Designing a minibinder for a rubrerythrin diiron-binding domain

The target is a rubrerythrin diiron-binding domain-containing protein from Calditrichota.

Target sequence: MEKITIPDNMETILQTAIKLEEDGYKYYTESAQKIKNSLGKRMLERLAGDEKNHIKRFTEIYNAITNNTVDRMVIDKVAPTTFDEIFNRLKEQLDGAVEDMQVTGVDDEEIIEMALDLEKHTQFFYTEAAKKTSNKKIAEFLDMLAKEELGHYNVLRKSLEFLEDPSLFFGMGASH

Starting binder sequence: MEEMTREEFLEAIRELFERLRKRGNIEAQFLLYLTLMDALADIGNEELVEEVERIFQEYAEKFQ

Backbone model:
């Protein structure tokens, strides 16, 4: 198990977070172009979008710290995502995808396995950084992202399991 | 303007799973499931995640 060193100061924590998110964004966008399976491709593209949003949010927090304006910053007052927005996203993701999903490339599983490692390390960093962060708003944000990265890990894990053996999901518990 | 309620959302999701099940394409059903899990992780509502998981299992257990 590789050891991750958590910085002691907030500015360095945020710089490290931005770097992790940038590396993730790069990996997901490049991997989405390489992966053959269209389910995997759509998943990697979605995760790349999440990483891009995280980069934006961390950059805003970093600038607020360096400008000594963090007390005025609104981190967690974004309106919650509506069910209508989720449903529209579902329709977009399903559009046209069905016919191409049955192809799995030789390297597809390795691509997802590396994504799992990335999510695991990032989730660990956010969890530990939140413990070292004295600013409550930033600690809560880091905890929230740790939960989101755990969600990414779980989705990638299920994707890998599906690629290896779809019967783990369909017919699971099915009579033989 | 009325927003979709939790119950309306879950019913719409069930309808999508049923339509995909009838097509027999397990990849599309799995894509719907994964997209839901990813979207719901953004909200952080564990109860809703568990409900959607149950819905997926219900339709996955129906023989394709």
């Amino acid at each position: 198990m590789e050891k991750i060193t958590i910085p002691d100061n907030m500015e360095t924590i945020l710089q490290t977070a931005i770097k992790l998110e940038e590396d993730g964004y790069k990996y997901y966008t490049e991997s989405a172009q390489k992966i053959k399976n269209s389910l995997g491709k759509r998943m990697l593209e979605r995760l790349a979008g999440d990483e891009k949003n995280h980069i934006k949010r961390f950059t805003e927090i970093y600038n607020a710290i360096t400008n000594n304006t963090v007390d005025r910053m609104v981190i967690d007052k974004v309106a919650p995502t509506t069910f209508d927005e989720i449903f529209n996203r579902l329709k977009e993701q399903l559009d046209g995808a069905v016919e191409d999903m049955q192809v799995t490339g030789v390297d597809d599983e390795e691509i997802i396995e590396m994504a799992l490692d990335l999510e695991k390390h990032t989730q660990f960093f956010y969890t530990e950084a939140a413990k070292k962060t004295s600013n409550k708003k930033i600690a809560e944000f880091l905890d929230m992202l740790a939960k989101e990265e755990l969600g990414h890990y779980n989705v990638l894990r299920k994707s890998l399991e599906f690629l290896e053996d779809p019967s783990l999901f369909f017919g699971m518990g099915a009579s033989h | 303007m009325e927003e979709m309620t939790r119950e309306e959302f879950l019913e719409a999701i069930r309808e999508l799973f049923e339509r995909l099940r009838k097509r027999g394409n397990i990849e599309a059903q799995f894509l719907l499931y994964l997209t839901l899990m990813d979207a719901l992780a953004d909200i952080g509502n564990e109860e809703l995640v568990e409900e959607v998981e149950r819905i997926f299992q219900e339709y996955a257990e129906k023989f394709q």

All structures and binding effects here are computed, and only experiments could confirm them.

1. Does binding get worse or better with the binder swaps E3P and T35E? Result: Better, the prediction says, and both are carried forward. In the binder's second helix, Thr35 lay against target Leu90 and Gln93, whereas Glu35 forms a salt bridge with target Arg46. Loop residue 3 only grazes the target as either Glu or Pro. The new charge pair is a plausible cause, but neither swap is tested alone.

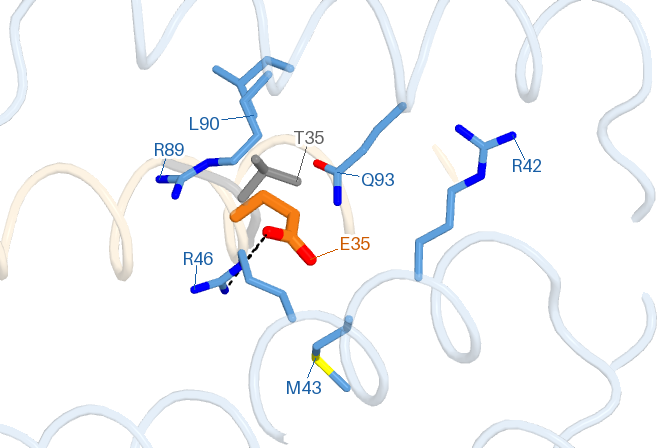
T35E near target Arg46, Leu90 and Gln93, with the old side chain gray, the new one orange and target residues blue. Throughout, dashed lines are the polar contacts of just the one model drawn; some don't hold up in repeat predictions, and the text doesn't count them.

2. Assume I26A and E27V are introduced into the best design so far. Is binding predicted to drop? Result: Yes, so both are discarded. At the start of the second helix, binder Ile26 touched target Phe162, Phe170 and Met172, and Glu27 also met Phe162. The variant cannot be placed reliably on the target. Smaller side chains may cover this hydrophobic patch poorly, though either swap could be responsible.

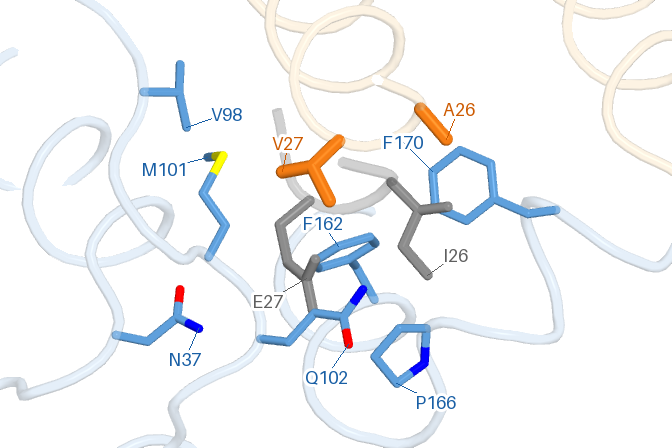
I26A and E27V near target Asn37, Phe162 and Phe170.

3. Is A28L worth making in the binder? Result: Probably not; binding is predicted to fall steeply. Ala28, in the second helix, only brushed target Leu39 and Met101, and with leucine no dependable complex emerges. A lightly touching alanine need not mean spare room, and the larger side chain may crowd the interface.

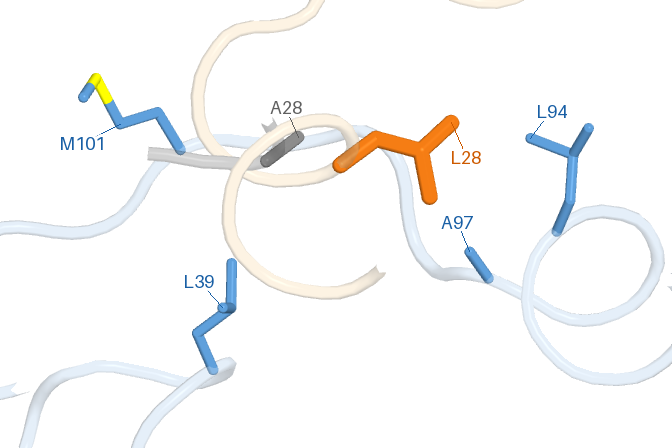
A28L near target Leu39, Leu94 and Met101.

4. Is F9H tolerated without loss of affinity? Result: No, predicted affinity falls. In the binder's first helix, Phe9 nestled among target Phe83, Ile86 and Phe87. His9 keeps Phe83 and hydrogen-bonds to target Asp84 but leaves Ile86 and Phe87, while binder Met4 and Arg6 lose their hold on this patch. The polar bond apparently cannot repay the lost hydrophobic contact.

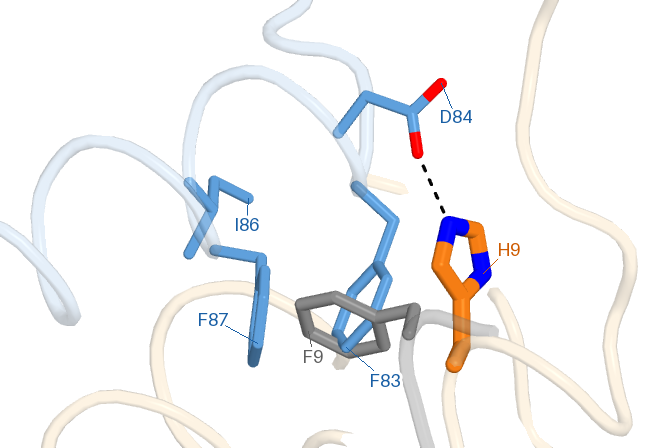
F9H near target Phe83, Asp84, Ile86 and Phe87.

5. Does R23K leave binding increased, decreased or unchanged? Result: About unchanged in the prediction, and the swap is not kept. Binder Arg23, in the first helix, rested on target Val98, while Lys23 finds no lasting partner. Binder Glu27 meanwhile picks up target Gln102. The swap preserves the positive charge, and the lost contact seems to matter little.

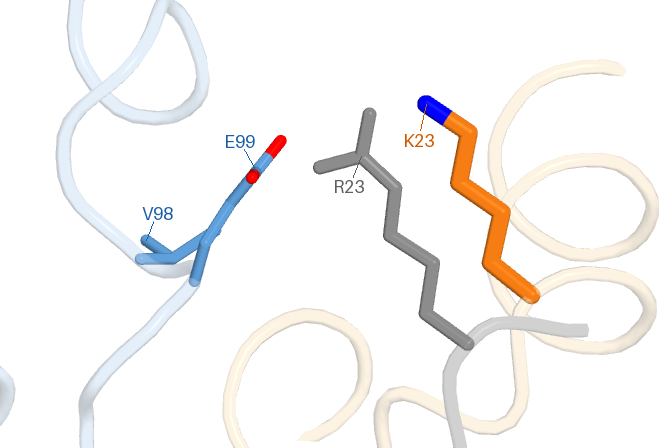
R23K near target Val98 and Glu99.

6. Can you tell me whether N45E makes binding worse or better? Result: Much better, by prediction, and this becomes the best design so far. In the loop after the binder's second helix, Asn45 had no stable contact, but Glu45 reaches target Phe83. Binder Glu27 also gains target Gln102, Leu31 gains Leu94, and Glu35 hydrogen-bonds to Gln93. Glu45 forms no salt bridge with the target, so the benefit may come from its longer side chain and a better seating of the whole helix.

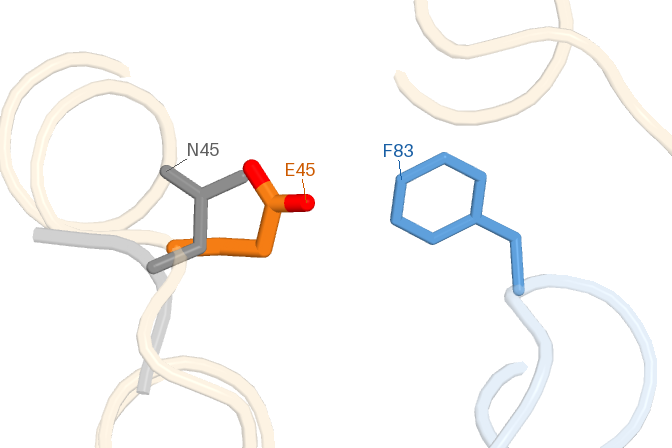
N45E beside target Phe83.

7. Suppose the binder receives E27H. Is binding expected to drop? Result: Yes, sharply. Glu27 hydrogen-bonded to target Asn37 and lay against Gln102 and Phe162. His27 keeps the latter contacts and adds target Met101, but the hydrogen bond disappears, as does the one from binder Glu35 to target Gln93. Binder Ile13 and Leu31 lose contacts too. Glutamate's flexible reach and carboxylate may help position the helix in a way the ring cannot.

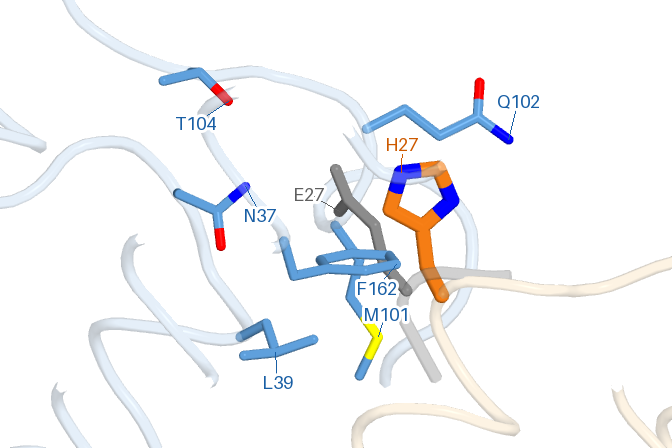
E27H near target Asn37, Met101, Gln102 and Phe162.

8. What about F56L: is it worth it? Result: Probably not, as a large loss of binding is predicted. Phe56, in the binder's third helix, sat against target Phe169 and Phe170. With leucine, the binding arrangement becomes uncertain. Leucine is still hydrophobic, which suggests that this site needs the size or flat face of an aromatic ring.

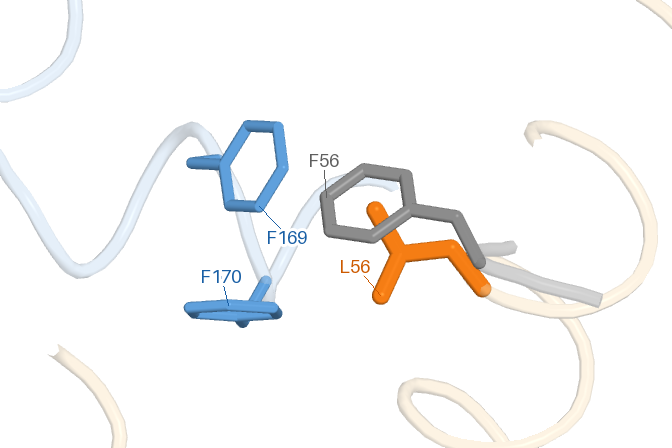
F56L beside target Phe169 and Phe170.

9. Can the binder take T5V without losing affinity? Result: No, computed affinity declines. This loop position only skims target Phe83 with either residue. Farther away, binder Glu27 loses its hydrogen bond to target Asn37 and approaches the like-charged Asp100, while binder Glu35 loses its bond to target Gln93. The local contacts do not explain this, although threonine's hydroxyl could help stabilize the start of the first helix.

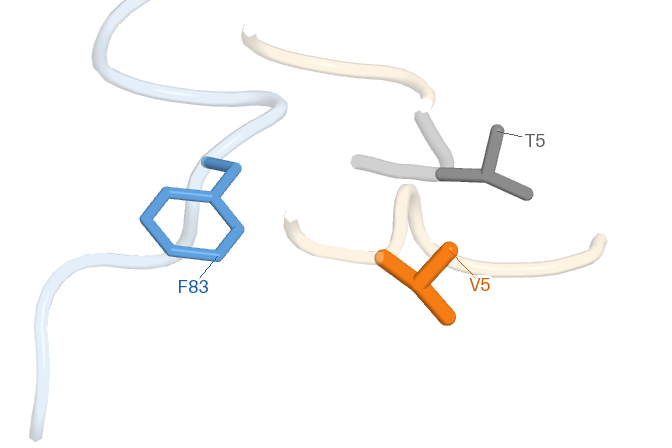
T5V beside target Phe83.

10. How would you classify binding with E27L and L34F together: increased, decreased or unchanged? Result: Greatly decreased, according to the prediction. Binder Glu27 had its hydrogen bond to target Asn37, and Leu34, midway along the second helix, met target Val155, Lys158 and Ser159. The variant yields no trustworthy placement. Leu27 cannot make that side-chain bond and Phe34 may be too bulky, but their effects cannot be separated.

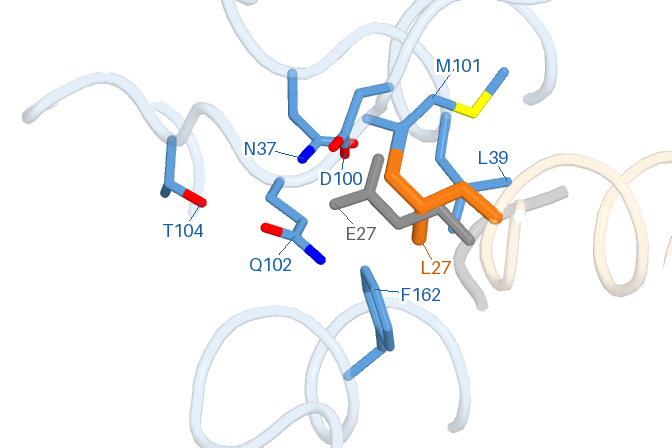
E27L near target Asn37, Gln102 and Phe162.

11. Is binding worse or better with E35K? Result: Far worse, in the model. Binder Glu35 formed a salt bridge with target Arg46, hydrogen-bonded to Gln93 and touched Leu90. With Lys35, no convincing complex is found. Reversing the charge removes the salt bridge and probably brings repulsion from Arg46 and the nearby target Arg42 and Arg89.

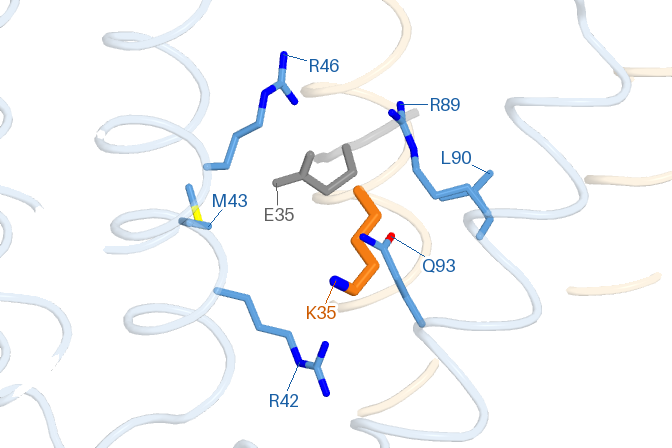
E35K near target Arg42, Arg46, Arg89 and Gln93.

12. Assume L34H is introduced. Is binding predicted to fall? Result: Yes, by a wide margin. Binder Leu34 fitted against target Val155, Lys158 and Ser159, whereas the histidine variant has no reliable position on the target. A rigid, polar ring may suit this spot poorly, consistent with the loss seen in the design containing Phe34.

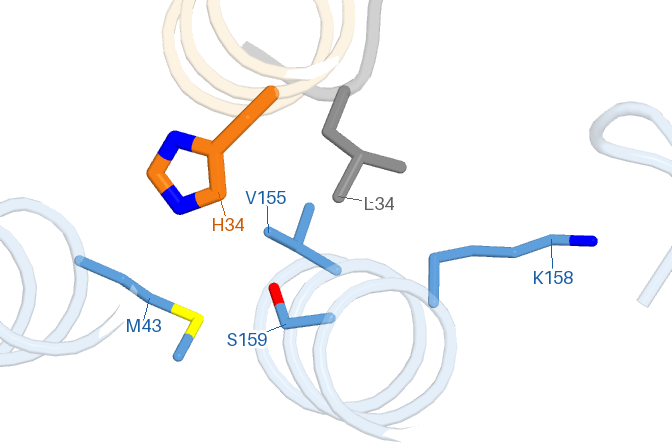
L34H near target Val155, Lys158 and Ser159.

13. Would I26L be worthwhile? Result: Probably not; weaker binding is predicted. Binder Ile26 touched target Phe162 and Phe170, and Leu26 keeps both while adding Met172. The contacts alone do not explain the decline. Isoleucine's particular branching may fit better here, though that is only an inference.

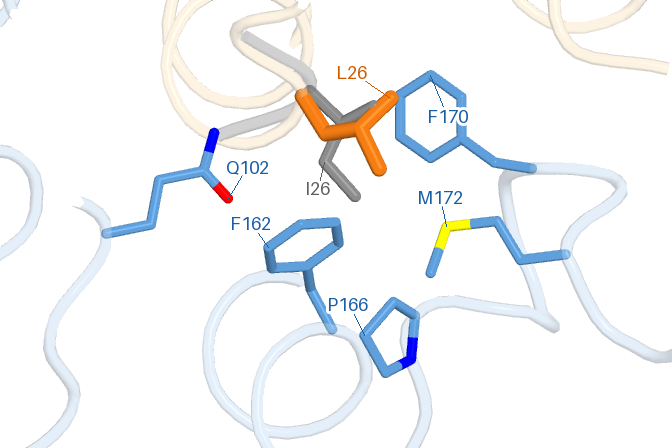
I26L near target Phe162, Phe170 and Met172.

14. Does affinity survive L16V intact? Result: No, some is predicted to be lost. Both residues touch target Phe87 from the binder's first helix. Elsewhere, binder Ile26 gains target Met172, and binder Glu35 loses its hydrogen bond to target Gln93. Valine is shorter and less favorable in helices, so it may fill the space less well.

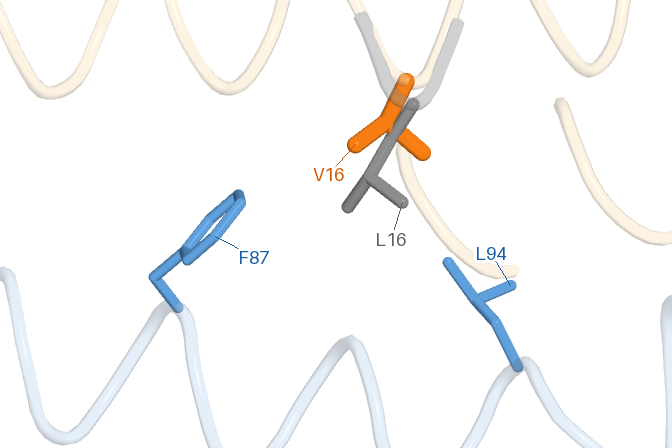
L16V near target Phe87 and Leu94.

15. With L34V, is binding increased, decreased or unchanged? Result: Increased, as modelled, and the swap joins the best design so far. Binder Val34 keeps leucine's contacts with target Val155 and Lys158 but gives up Ser159, which binder Phe30 now touches. Binder Ile43 also gains target Ile86. Taken with the histidine and phenylalanine designs, this suggests a tight site where a compact hydrophobic residue lets the helix settle.

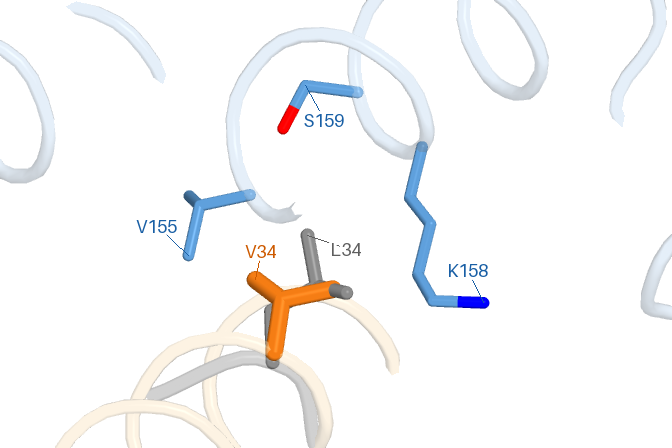
L34V near target Val155, Lys158 and Ser159.

16. Does L36A change binding for the worse or the better? Result: For the better, the calculation suggests, and it is carried forward. In the binder's second helix, Ala36 still touches target Leu90, as Leu36 did, and binder Leu40 now reaches target Phe83. Removing bulk may let the neighboring turn approach the target, and alanine also favors a helix.

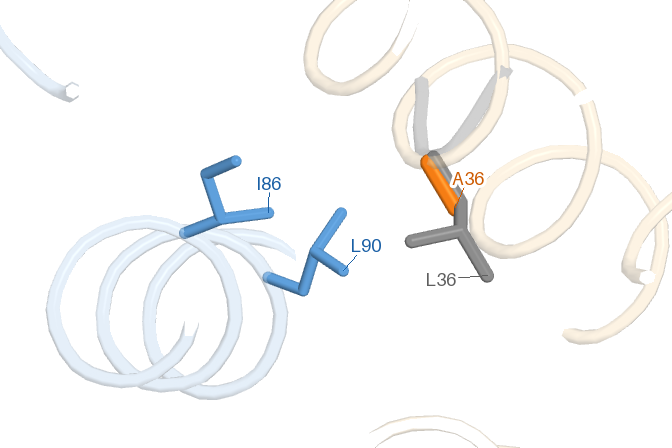
L36A near target Ile86 and Leu90.

17. If D42N is introduced, is binding expected to drop? Result: No, it is predicted to stay about level, and Asp42 remains. Late in the second helix, binder Asp42 made a backbone hydrogen bond with target Lys77 but sat near the like-charged Glu148. Asn42 lacks that bond and only grazes Glu148. Relief from repulsion may offset the lost bond, or neither may matter much.

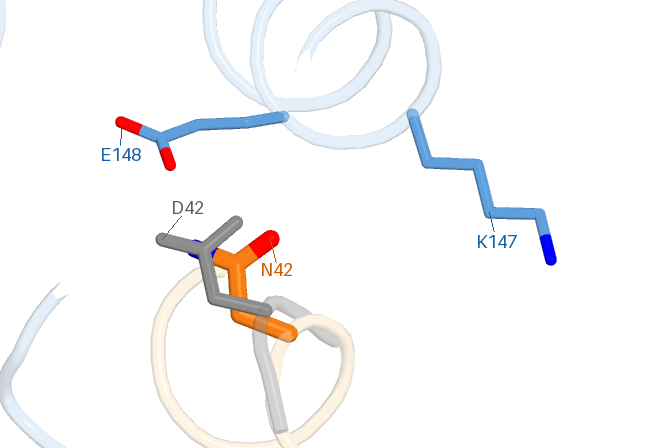
D42N near target Lys147 and Glu148.

The best design overall is design 16, which carries E3P, T35E, N45E, L34V and L36A. Its interface is modelled with confidence, and it is predicted to bind far better than the starting binder.

Final binder sequence: MEPMTREEFLEAIRELFERLRKRGNIEAQFLLYVEAMDALADIGEEELVEEVERIFQEYAEKFQ

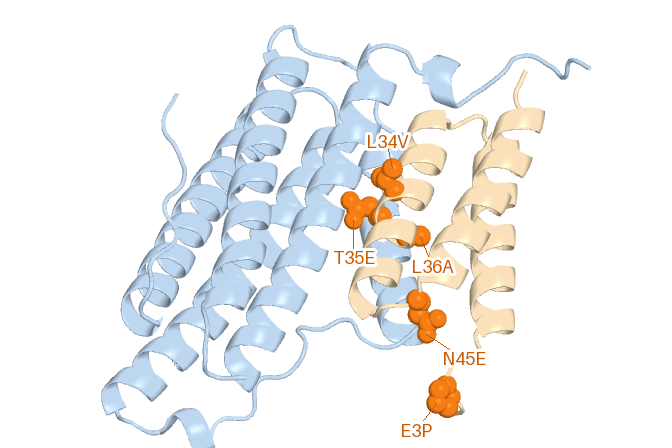
The final complex, with the target pale blue, the binder pale orange and side chains that differ from the start as orange spheres.

What does this target want from a binder? The predictions favor hydrophobic cover for two aromatic patches. Target Phe83 and Phe87 are met by binder Met4, Phe9 and Leu16, with Glu45 reaching Phe83 from a loop. Target Phe162, Phe169 and Phe170 are covered by binder Ile26, Phe30 and Phe56. Phenylalanine is preferred at binder positions 9 and 56, leucine at 16 and isoleucine at 26, while Met4 and Phe30 are untested.

Along the binder's second helix, the predictions favor small side chains at three positions: Ala28, Val34 against target Val155, and Ala36 against target Leu90. They also favor glutamate at 27, for the hydrogen bond to target Asn37, and at 35, for target Arg46 and Gln93. Conservative swaps at binder positions 23 and 42 make little predicted difference.

The changes to avoid, by these predictions, are added bulk at binder position 28, a ring at 34, a positive charge at 35, histidine at 9 or 27, and smaller side chains at 16 or 56. Even the similar-looking T5V and I26L are disfavored, so keeping a contact, or adding one, does not guarantee better predicted binding.